Side-chain preferences of a nanobody against a Nostoc chemotaxis protein

A tyrosine on one strand of the target, a methyl-accepting chemotaxis protein from Nostoc, lay where the CDR1 and CDR3 loops of the starting nanobody met. The site around it combined strands, a short loop and neighbouring helices. Nothing was measured experimentally: all structures and effects on binding were computational predictions.

Target sequence: MIEARKRPSKPFGRQAITQHLQSAMMRRSANSAIFLSYSREGLAQEIGDWAEGVSESGYWIATTHPFLIIAIRFLVIQQKLNKLRAFESELDVTAVEQQIQQIRTALGRIRTIELLQKCFMV

Starting nanobody sequence: QVQLVESGGGLVQVGGSLRLSCVVSGSIDGILYIGWYRQAPGKRREMVADIYGLTNIRYAGSVKGRFTISRDNAKKTSYLQMNNVKPEDTGVYYCRLINLRSYWGQGTQVTVSS

Backbone model:
Amino acid sequence: MIEARKRPSKPFGRQAITQHLQSAMMRRSANSAIFLSYSREGLAQEIGDWAEGVSESGYWIATTHPFLIIAIRFLVIQQKLNKLRAFESELDVTAVEQQIQQIRTALGRIRTIELLQKCFMV
Amino acid sequence: QVQLVESGGGLVQVGGSLRLSCVVSGSIDGILYIGWYRQAPGKRREMVADIYGLTNIRYAGSVKGRFTISRDNAKKTSYLQMNNVKPEDTGVYYCRLINLRSYWGQGTQVTVSS
């Protein structure tokens, strides 16, 4: 499920996002959530433009619109990984952990490119 | 940093009861998975009981009906109530948390004497 914000009234921090998404996941019987801000200002500094978290109902991502598709893929893989860790041997999880780490690395590269583009006004 | 600290282990007589506690400390948003595992000497670590999400509780067949897992989210603590213990329950009991990563406690020894 996705909770979207176009017009931030105040920045959302980690605790507020966790509580909000836990309530929404319970209401909708969902096991994953995205807190989507259309502007960086809608997320507190501790979140930045990408943060990962977990509640009692499932995993969540807080991010901005450019990263939405990546966030969806990340949540699907993270949920598979958690089930493998809980129900399977650690040997079965290694390839899935590598996929998660590759996504995190790619996000870092994309964010660096965006920073460089802003620095060169492109 | 996330840390798990088990307590409540010790010596217990066959047929007796013991309650283990696992306190989760550090910066966490909530607990998705908390479980108890045990390892007897020379054997693999095995799942004893776990909680996934809000209501999904599992028990190993060897402890079902005797052990009860619970948690207190306000205290970030999980409990394992061990009743009618048997010699086969002897081992080191570990708490495990799975959120974004998997975390293990250091373990607490449970010894069942006849």

Residues were numbered sequentially along each chain, without an antibody numbering scheme. In the starting model, binder Leu32, Asn99 and Leu100 gathered around target Tyr59, and binder Asp29 formed a salt bridge with target Arg14. Binder Tyr52, Arg58, Arg96 and Ile98 lay along the target helix carrying Asn82, Arg85 and Ala86. Every substitution was made in the nanobody, and each variant was built on and compared with the incumbent, the best design up to that point.

(1) Glycine 30 to aspartate, in CDR1, was predicted to destabilize the complex. The glycine had only grazed target Val54 and Glu56, and with aspartate the binder could not be placed reliably. A carboxylate so near target Glu56 may have been repelled, or the space may have been too tight for it.

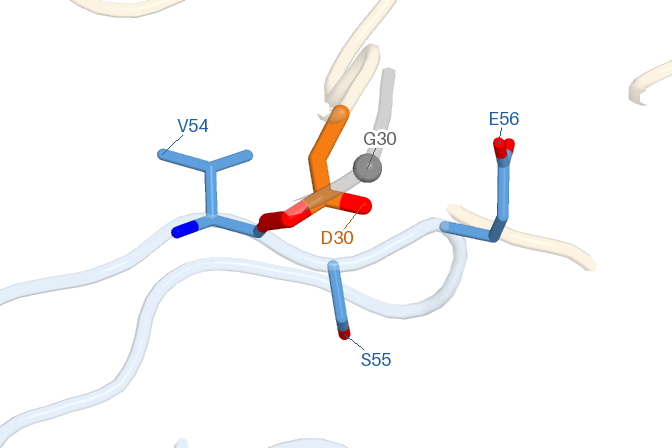
Glycine 30 to aspartate beside target Val54, Ser55 and Glu56, with the old side chain in gray, the new one in orange and target residues in blue. Each close-up shows one of several predicted models, with close polar atoms joined by dashes; the text counts only contacts that most of the models share.

(2) Leucine 32 to glutamine in CDR1, together with serine 102 to arginine in CDR3, scored below the incumbent. The leucine had rested against target Val54, Gly58 and Tyr59, while the serine had just reached target Arg85. No dependable pose emerged. A polar amide on a largely nonpolar patch and a positive charge beside an arginine were both plausible liabilities.

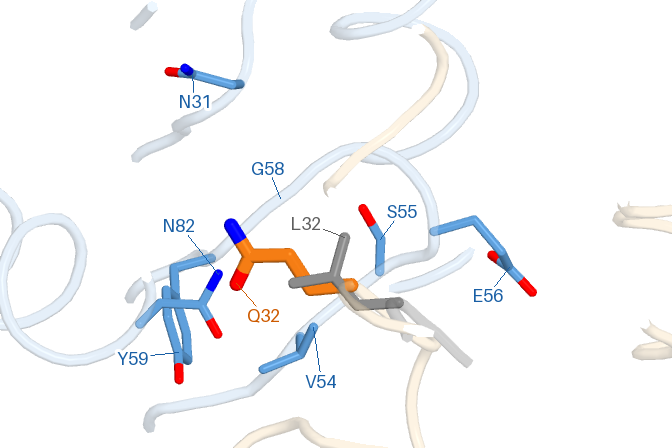
Leucine 32 to glutamine, with target Val54, Gly58 and Tyr59.

(3) Leucine 32 to methionine, made alone, was predicted to be harmful. The position of the binder became uncertain even though the side chain remained hydrophobic. This suggested that the patch at target Val54, Gly58 and Tyr59 favored the particular shape of leucine over a longer, more flexible chain.

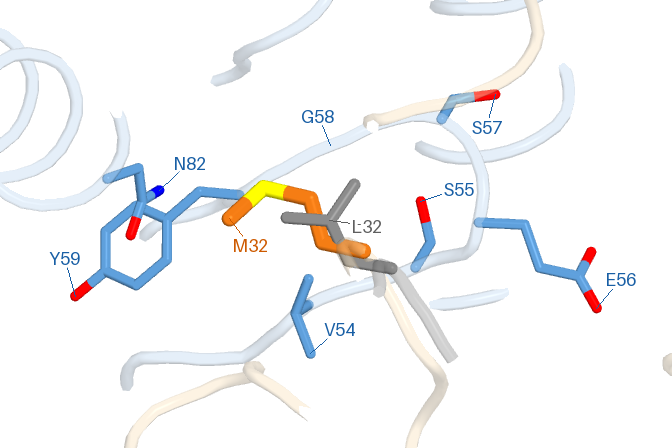
Leucine 32 to methionine among target Val54, Gly58, Tyr59 and Asn82.

(4) Arginine 101 to glutamate, in CDR3, was predicted to be harmless, scoring about level with the incumbent. The arginine had made marginal contact with target Arg85. The glutamate formed salt bridges with target Arg85 and Arg104, and binder Ser102 settled against the former. The contacts did not explain why better charge pairing brought no gain, and the substitution was not kept.

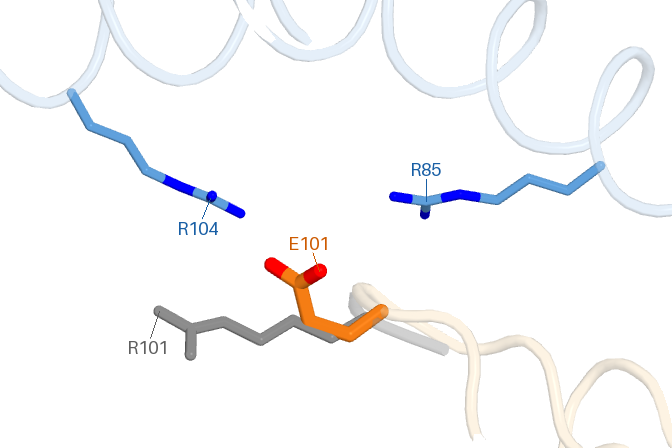
Arginine 101 to glutamate, with target Arg85 and Arg104.

(5) Glycine 30 to alanine in CDR1 and glycine 53 to glutamine in CDR2 were together predicted to stabilize the complex greatly. Both glycines had been only loosely in touch with the target. Binder Ala30 now packed against target Val54, Ser55 and Glu56, while binder Gln53 lay against target Ser57 and hydrogen-bonded to its backbone. The new side chains probably filled gaps along this strand and loop, although their separate contributions were unknown. This variant became the incumbent.

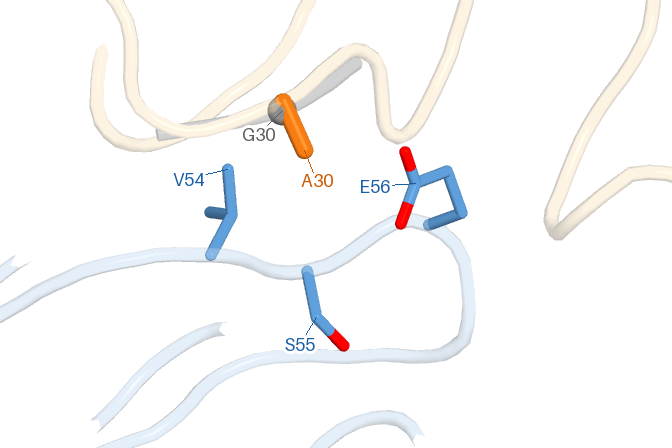
Glycine 30 to alanine, with target Val54, Ser55 and Glu56.

(6) Isoleucine 31 to valine with leucine 32 to isoleucine, both in CDR1, scored below the new incumbent. The binder adopted a different pose. Its Ile32 retained target Tyr59 but exchanged Val54 and Gly58 for Glu52 and Gly53. Binder residue 31 stayed peripheral, brushing target Val54 instead of Ser55 and Glu56. Branching closer to the backbone may have kept isoleucine from sitting where leucine had.

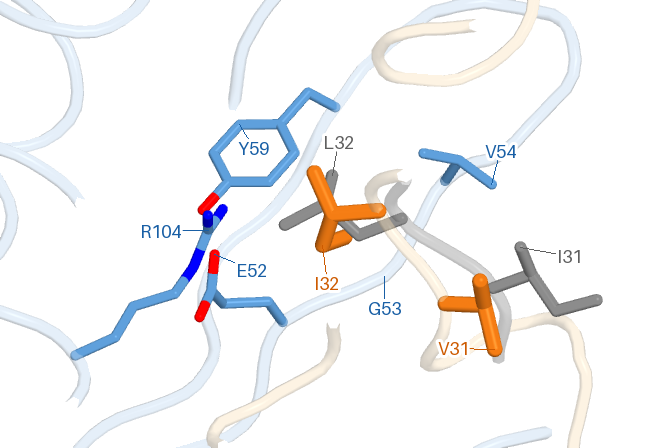
Leucine 32 to isoleucine and isoleucine 31 to valine in superimposed designs, with target Glu52, Gly53, Val54 and Tyr59.

(7) Leucine 32 to tyrosine, combined with glutamine 53 to histidine, was predicted to be very harmful. Binder His53 preserved the hydrogen bond to the backbone of target Ser57, and binder Tyr32 kept the leucine's partners while extending to target Ser57 and Asn82. Binder Tyr52 gained contact with target Phe87, and binder Asn73 a hydrogen bond to target Glu56. However, binder Ala30 lost its packing against target Val54 and Glu56. The bulky ring may have displaced CDR1, but the contacts hardly accounted for so large a decline.

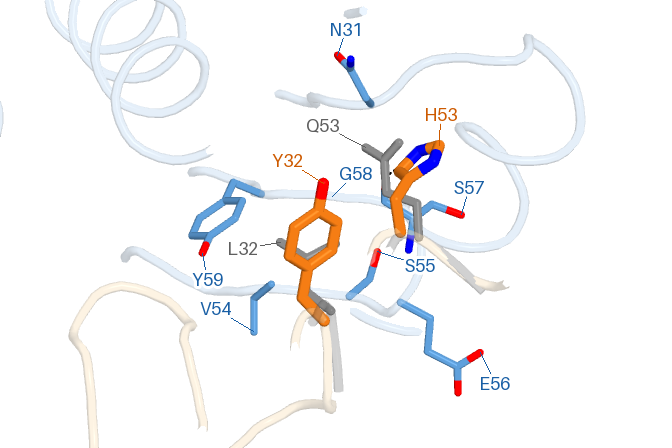
Leucine 32 to tyrosine and glutamine 53 to histidine, with target Val54, Ser57, Gly58 and Tyr59.

(8) Leucine 32 to isoleucine, this time with isoleucine 98 to leucine in CDR3, was predicted to destabilize the complex. The pose shifted, leaving binder Ile32 against target Glu52, Gly53, Tyr59 and Arg104. Binder residue 98 left target Arg85 and Ala86 for Gln101. The resemblance to variant 6 pointed toward the shared isoleucine, though that substitution was not tested alone.

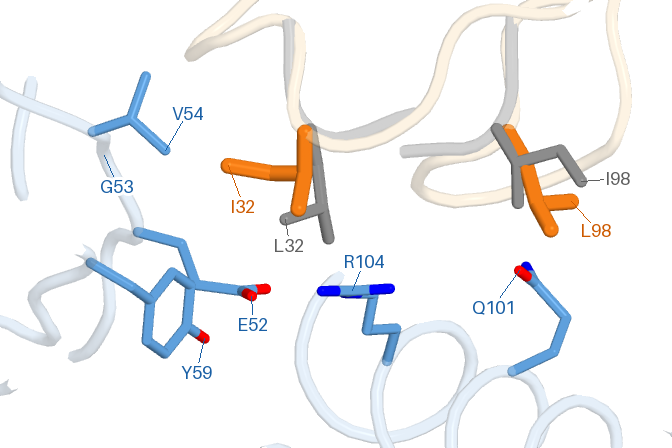
Leucine 32 to isoleucine and isoleucine 98 to leucine in superimposed designs, with target Glu52, Tyr59, Gln101 and Arg104.

(9) Isoleucine 31 to tyrosine in CDR1 and leucine 100 to phenylalanine in CDR3 scored far below the incumbent. Binder Ile31 had contributed little contact, whereas binder Leu100 had nestled among target Glu52, Gly53, Val54 and Tyr59, with a backbone hydrogen bond to target Arg85. The modelled complex lost any well-defined arrangement. Crowding by the phenylalanine was a reasonable explanation, but the tyrosine could also have contributed.

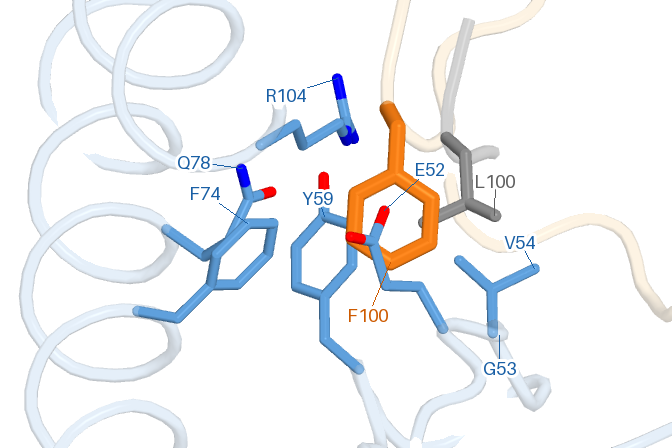
Leucine 100 to phenylalanine among target Glu52, Gly53, Val54, Tyr59, Phe74 and Gln78.

(10) Tyrosine 33 to phenylalanine in CDR1, with asparagine 99 to tryptophan in CDR3, was predicted to destabilize the complex severely. The tyrosine had only skimmed target Ala86. The asparagine had lain against target Val54, with its backbone hydrogen-bonded to target Tyr59. No trustworthy pose remained, perhaps because tryptophan could not fit where the CDR3 backbone approached so closely. The cost of losing the tyrosine hydroxyl could not be separated from this.

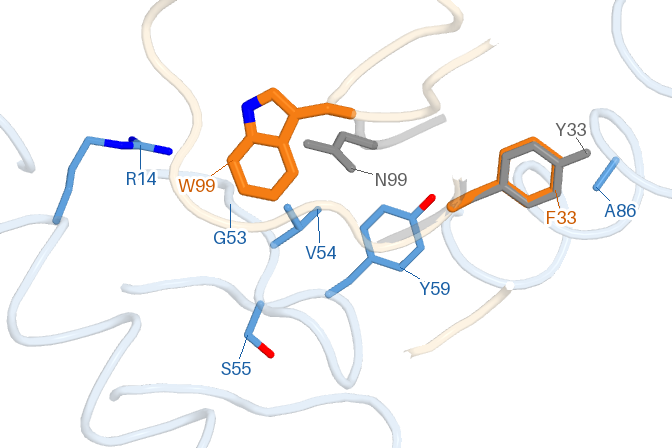
Asparagine 99 to tryptophan and tyrosine 33 to phenylalanine in superimposed designs, with target Val54, Tyr59 and Ala86.

(11) Alanine 30 to serine in CDR1, with arginine 58 to glutamine in CDR2, was predicted to be strongly harmful. The alanine had packed along target Val54 to Glu56, and the arginine had hydrogen-bonded to the backbone of target Ala86. The variant could not be positioned with confidence. Serine may have been too polar for the alanine's niche, or glutamine too short to reach the helix.

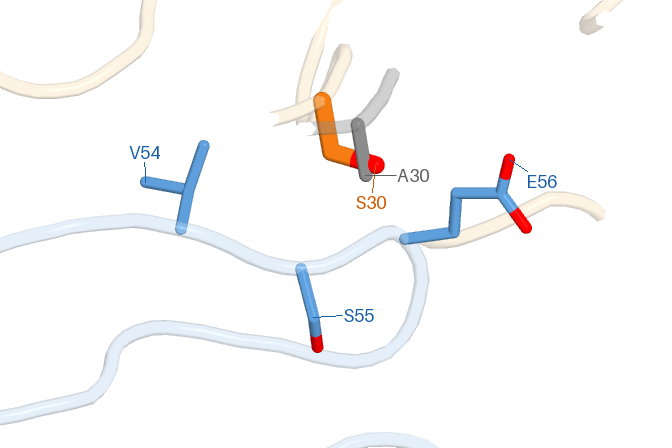
Alanine 30 to serine beside target Val54, Ser55 and Glu56.

(12) Arginine 101 to glutamate, now made in the design carrying Ala30 and Gln53, scored far below the incumbent. The arginine had again been in only faint contact with target Arg85, yet its replacement left the binding geometry unresolved. The contacts gave no reason for the contrast with variant 4.

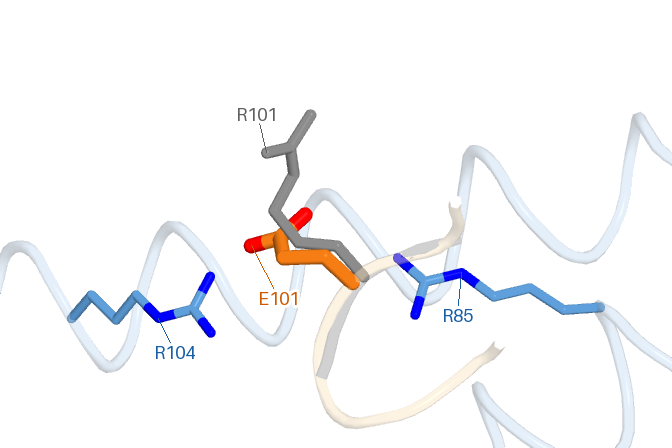
Arginine 101 to glutamate in superimposed designs, with target Arg85 and Arg104.

(13) Tyrosine 33 to histidine, paired with arginine 101 to glutamate, was predicted to be helpful. Binder His33 lightly touched target Asn82 as well as Ala86, and binder Glu101 lay just within reach of target Arg85 and Arg104. The clearer gains were elsewhere: binder Asp29 packed against target Val54, and binder Leu100 added packing and a backbone hydrogen bond with target Gln78. Histidine was the only difference from variant 12, so it mattered when glutamate was present, possibly because its smaller ring let the loops settle. Both substitutions were carried forward.

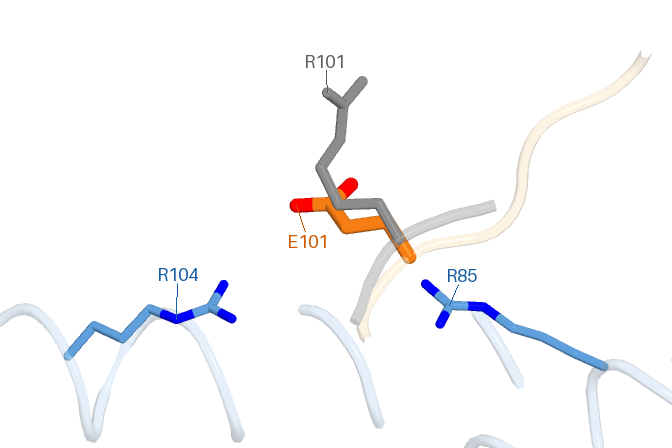
Arginine 101 to glutamate near target Arg85 and Arg104.

(14) Leucine 32 to proline was predicted to destabilize the complex markedly. In the incumbent, the leucine had covered target Val54, Ser57, Gly58 and Tyr59, but the proline variant had no reliable placement. Proline lacks leucine's reach and restricts the backbone, so it probably compromised both the packing and the shape of CDR1.

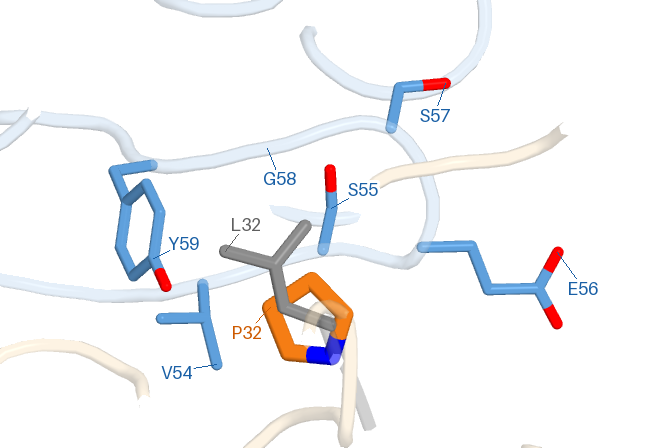
Leucine 32 to proline, with target Val54, Ser57, Gly58 and Tyr59.

(15) Serine 102 to aspartate, in CDR3, scored above the incumbent. Like the serine, the aspartate packed against target Arg85, without forming a salt bridge. Binder Asp29 gained a hydrogen bond to the backbone of target Val54, and binder His33 and Ile98 packed against target Ala86, while binder Arg96 lost its packing on target Arg85. A negative charge probably suited this arginine-bearing surface even without direct pairing. The variant became the incumbent.

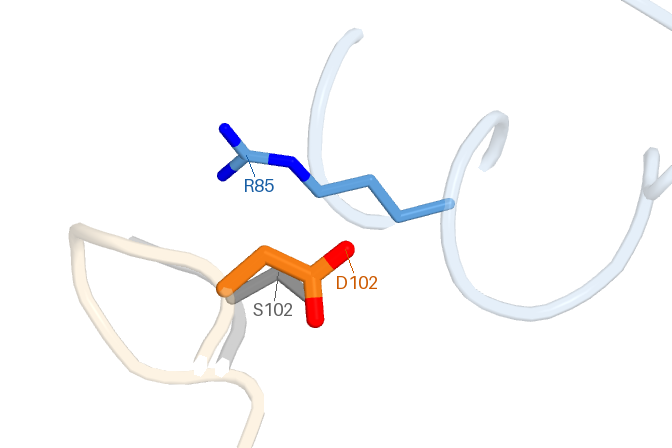
Serine 102 to aspartate next to target Arg85.

(16) Leucine 100 to asparagine with aspartate 102 to glycine, both in CDR3, was predicted to be harmful. The leucine had packed against target Glu52, Gly53, Tyr59 and Gln78, with backbone hydrogen bonds to target Gln78 and Arg85. In an altered pose, the asparagine met only target Arg104, and the glycine kept no consistent contact in place of the aspartate's with target Arg85. Removing both a hydrophobic anchor and a complementary charge probably let the loop slip.

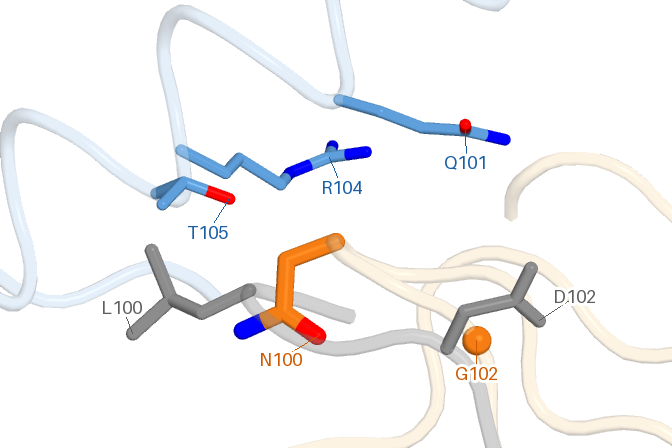
Leucine 100 to asparagine and aspartate 102 to glycine in superimposed designs, with target Gln101, Arg104 and Thr105.

(17) Aspartate 29 to tryptophan in CDR1, with glutamate 101 to tyrosine in CDR3, scored far below the incumbent. In that design, the aspartate had formed a salt bridge with target Arg14 and engaged target Val54, and the glutamate had formed one with target Arg104. The pose changed: the tryptophan made only a backbone hydrogen bond to target Arg14, and the tyrosine grazed target Gln101. Large neutral rings appeared to be poor replacements for the two charge pairs.

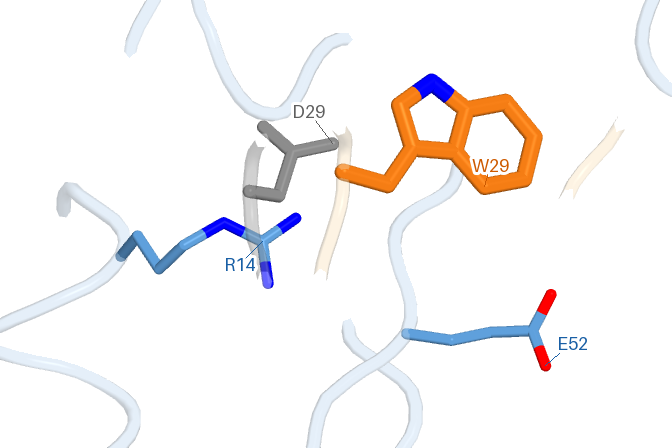
Aspartate 29 to tryptophan in superimposed designs, with target Arg14 and Glu52.

(18) For aspartate 29 to proline, the prediction was a large destabilization of the complex. No convincing pose was obtained. Proline could supply neither the charge that paired with target Arg14 nor a hydrogen-bonding side chain for the backbone of target Val54. The result supported a role for the aspartate, although distortion of CDR1 may have added to the loss.

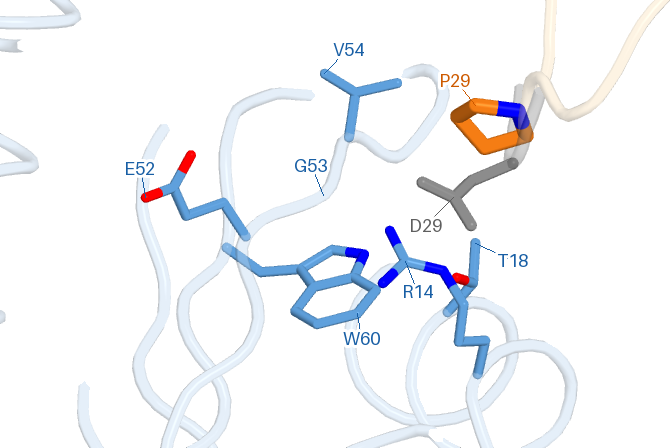
Aspartate 29 to proline in superimposed designs, with target Arg14, Thr18 and Val54.

(19) Leucine 54 to proline in CDR2, together with asparagine 99 to isoleucine in CDR3, was predicted to be highly harmful. The leucine had rested on target Glu56, and the asparagine had engaged target Val54 and Tyr59. The binder's placement became indeterminate. Proline may have bent CDR2, or isoleucine, like tryptophan before it, may have fitted poorly at position 99.

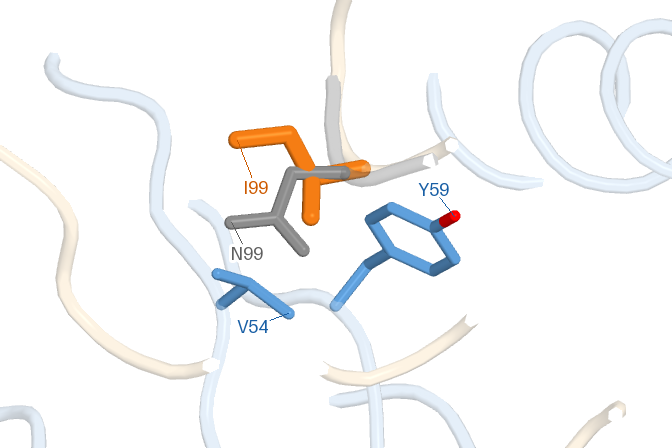
Asparagine 99 to isoleucine beside target Val54 and Tyr59.

Variant 15 was the best design overall. It carried Ala30, His33, Gln53, Glu101 and Asp102, scored far above the starting nanobody and had a confidently predicted interface. Its framework also took part, with binder Arg44 forming a salt bridge to target Glu90 and binder Asn73 a hydrogen bond to target Glu56.

Final nanobody sequence: QVQLVESGGGLVQVGGSLRLSCVVSGSIDAILHIGWYRQAPGKRREMVADIYQLTNIRYAGSVKGRFTISRDNAKKTSYLQMNNVKPEDTGVYYCRLINLEDYWGQGTQVTVSS

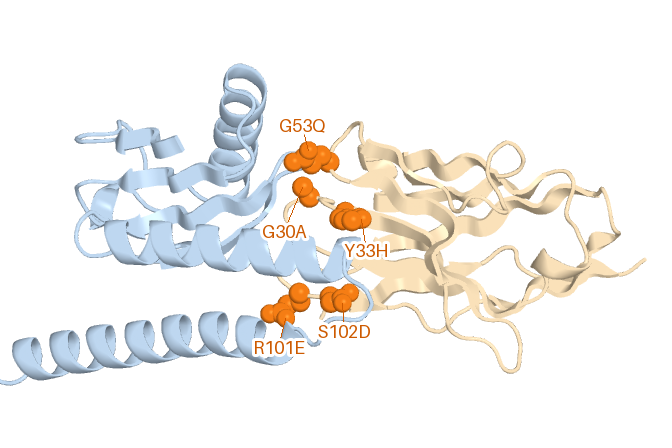
The whole final complex, with the target in pale blue, the binder in pale orange and side chains that differ from the start as orange spheres.

The predictions favored a binder that placed closely fitting leucines at positions 32 and 100, both against target Tyr59, with Asn99 preserving its backbone hydrogen bond to that residue. Along target Val54 to Ser57, they favored a small nonpolar alanine at binder position 30 together with a hydrogen-bonding glutamine at 53. Binder Tyr52, Arg58, Arg96 and Ile98 held the helix from target Asn82 to Phe87, although none was tested alone.

Acidic side chains were favored opposite the target's arginines: binder Asp29 at target Arg14, Asp102 at Arg85, and Glu101 at Arg104, the last an improvement only alongside binder His33. The predictions argued against aspartate at binder position 30, proline at 29 or 32, and even conservative replacements of Leu32. With less certainty, because those substitutions came in pairs, they also disfavored large aromatic rings at binder positions 29, 99 and 100.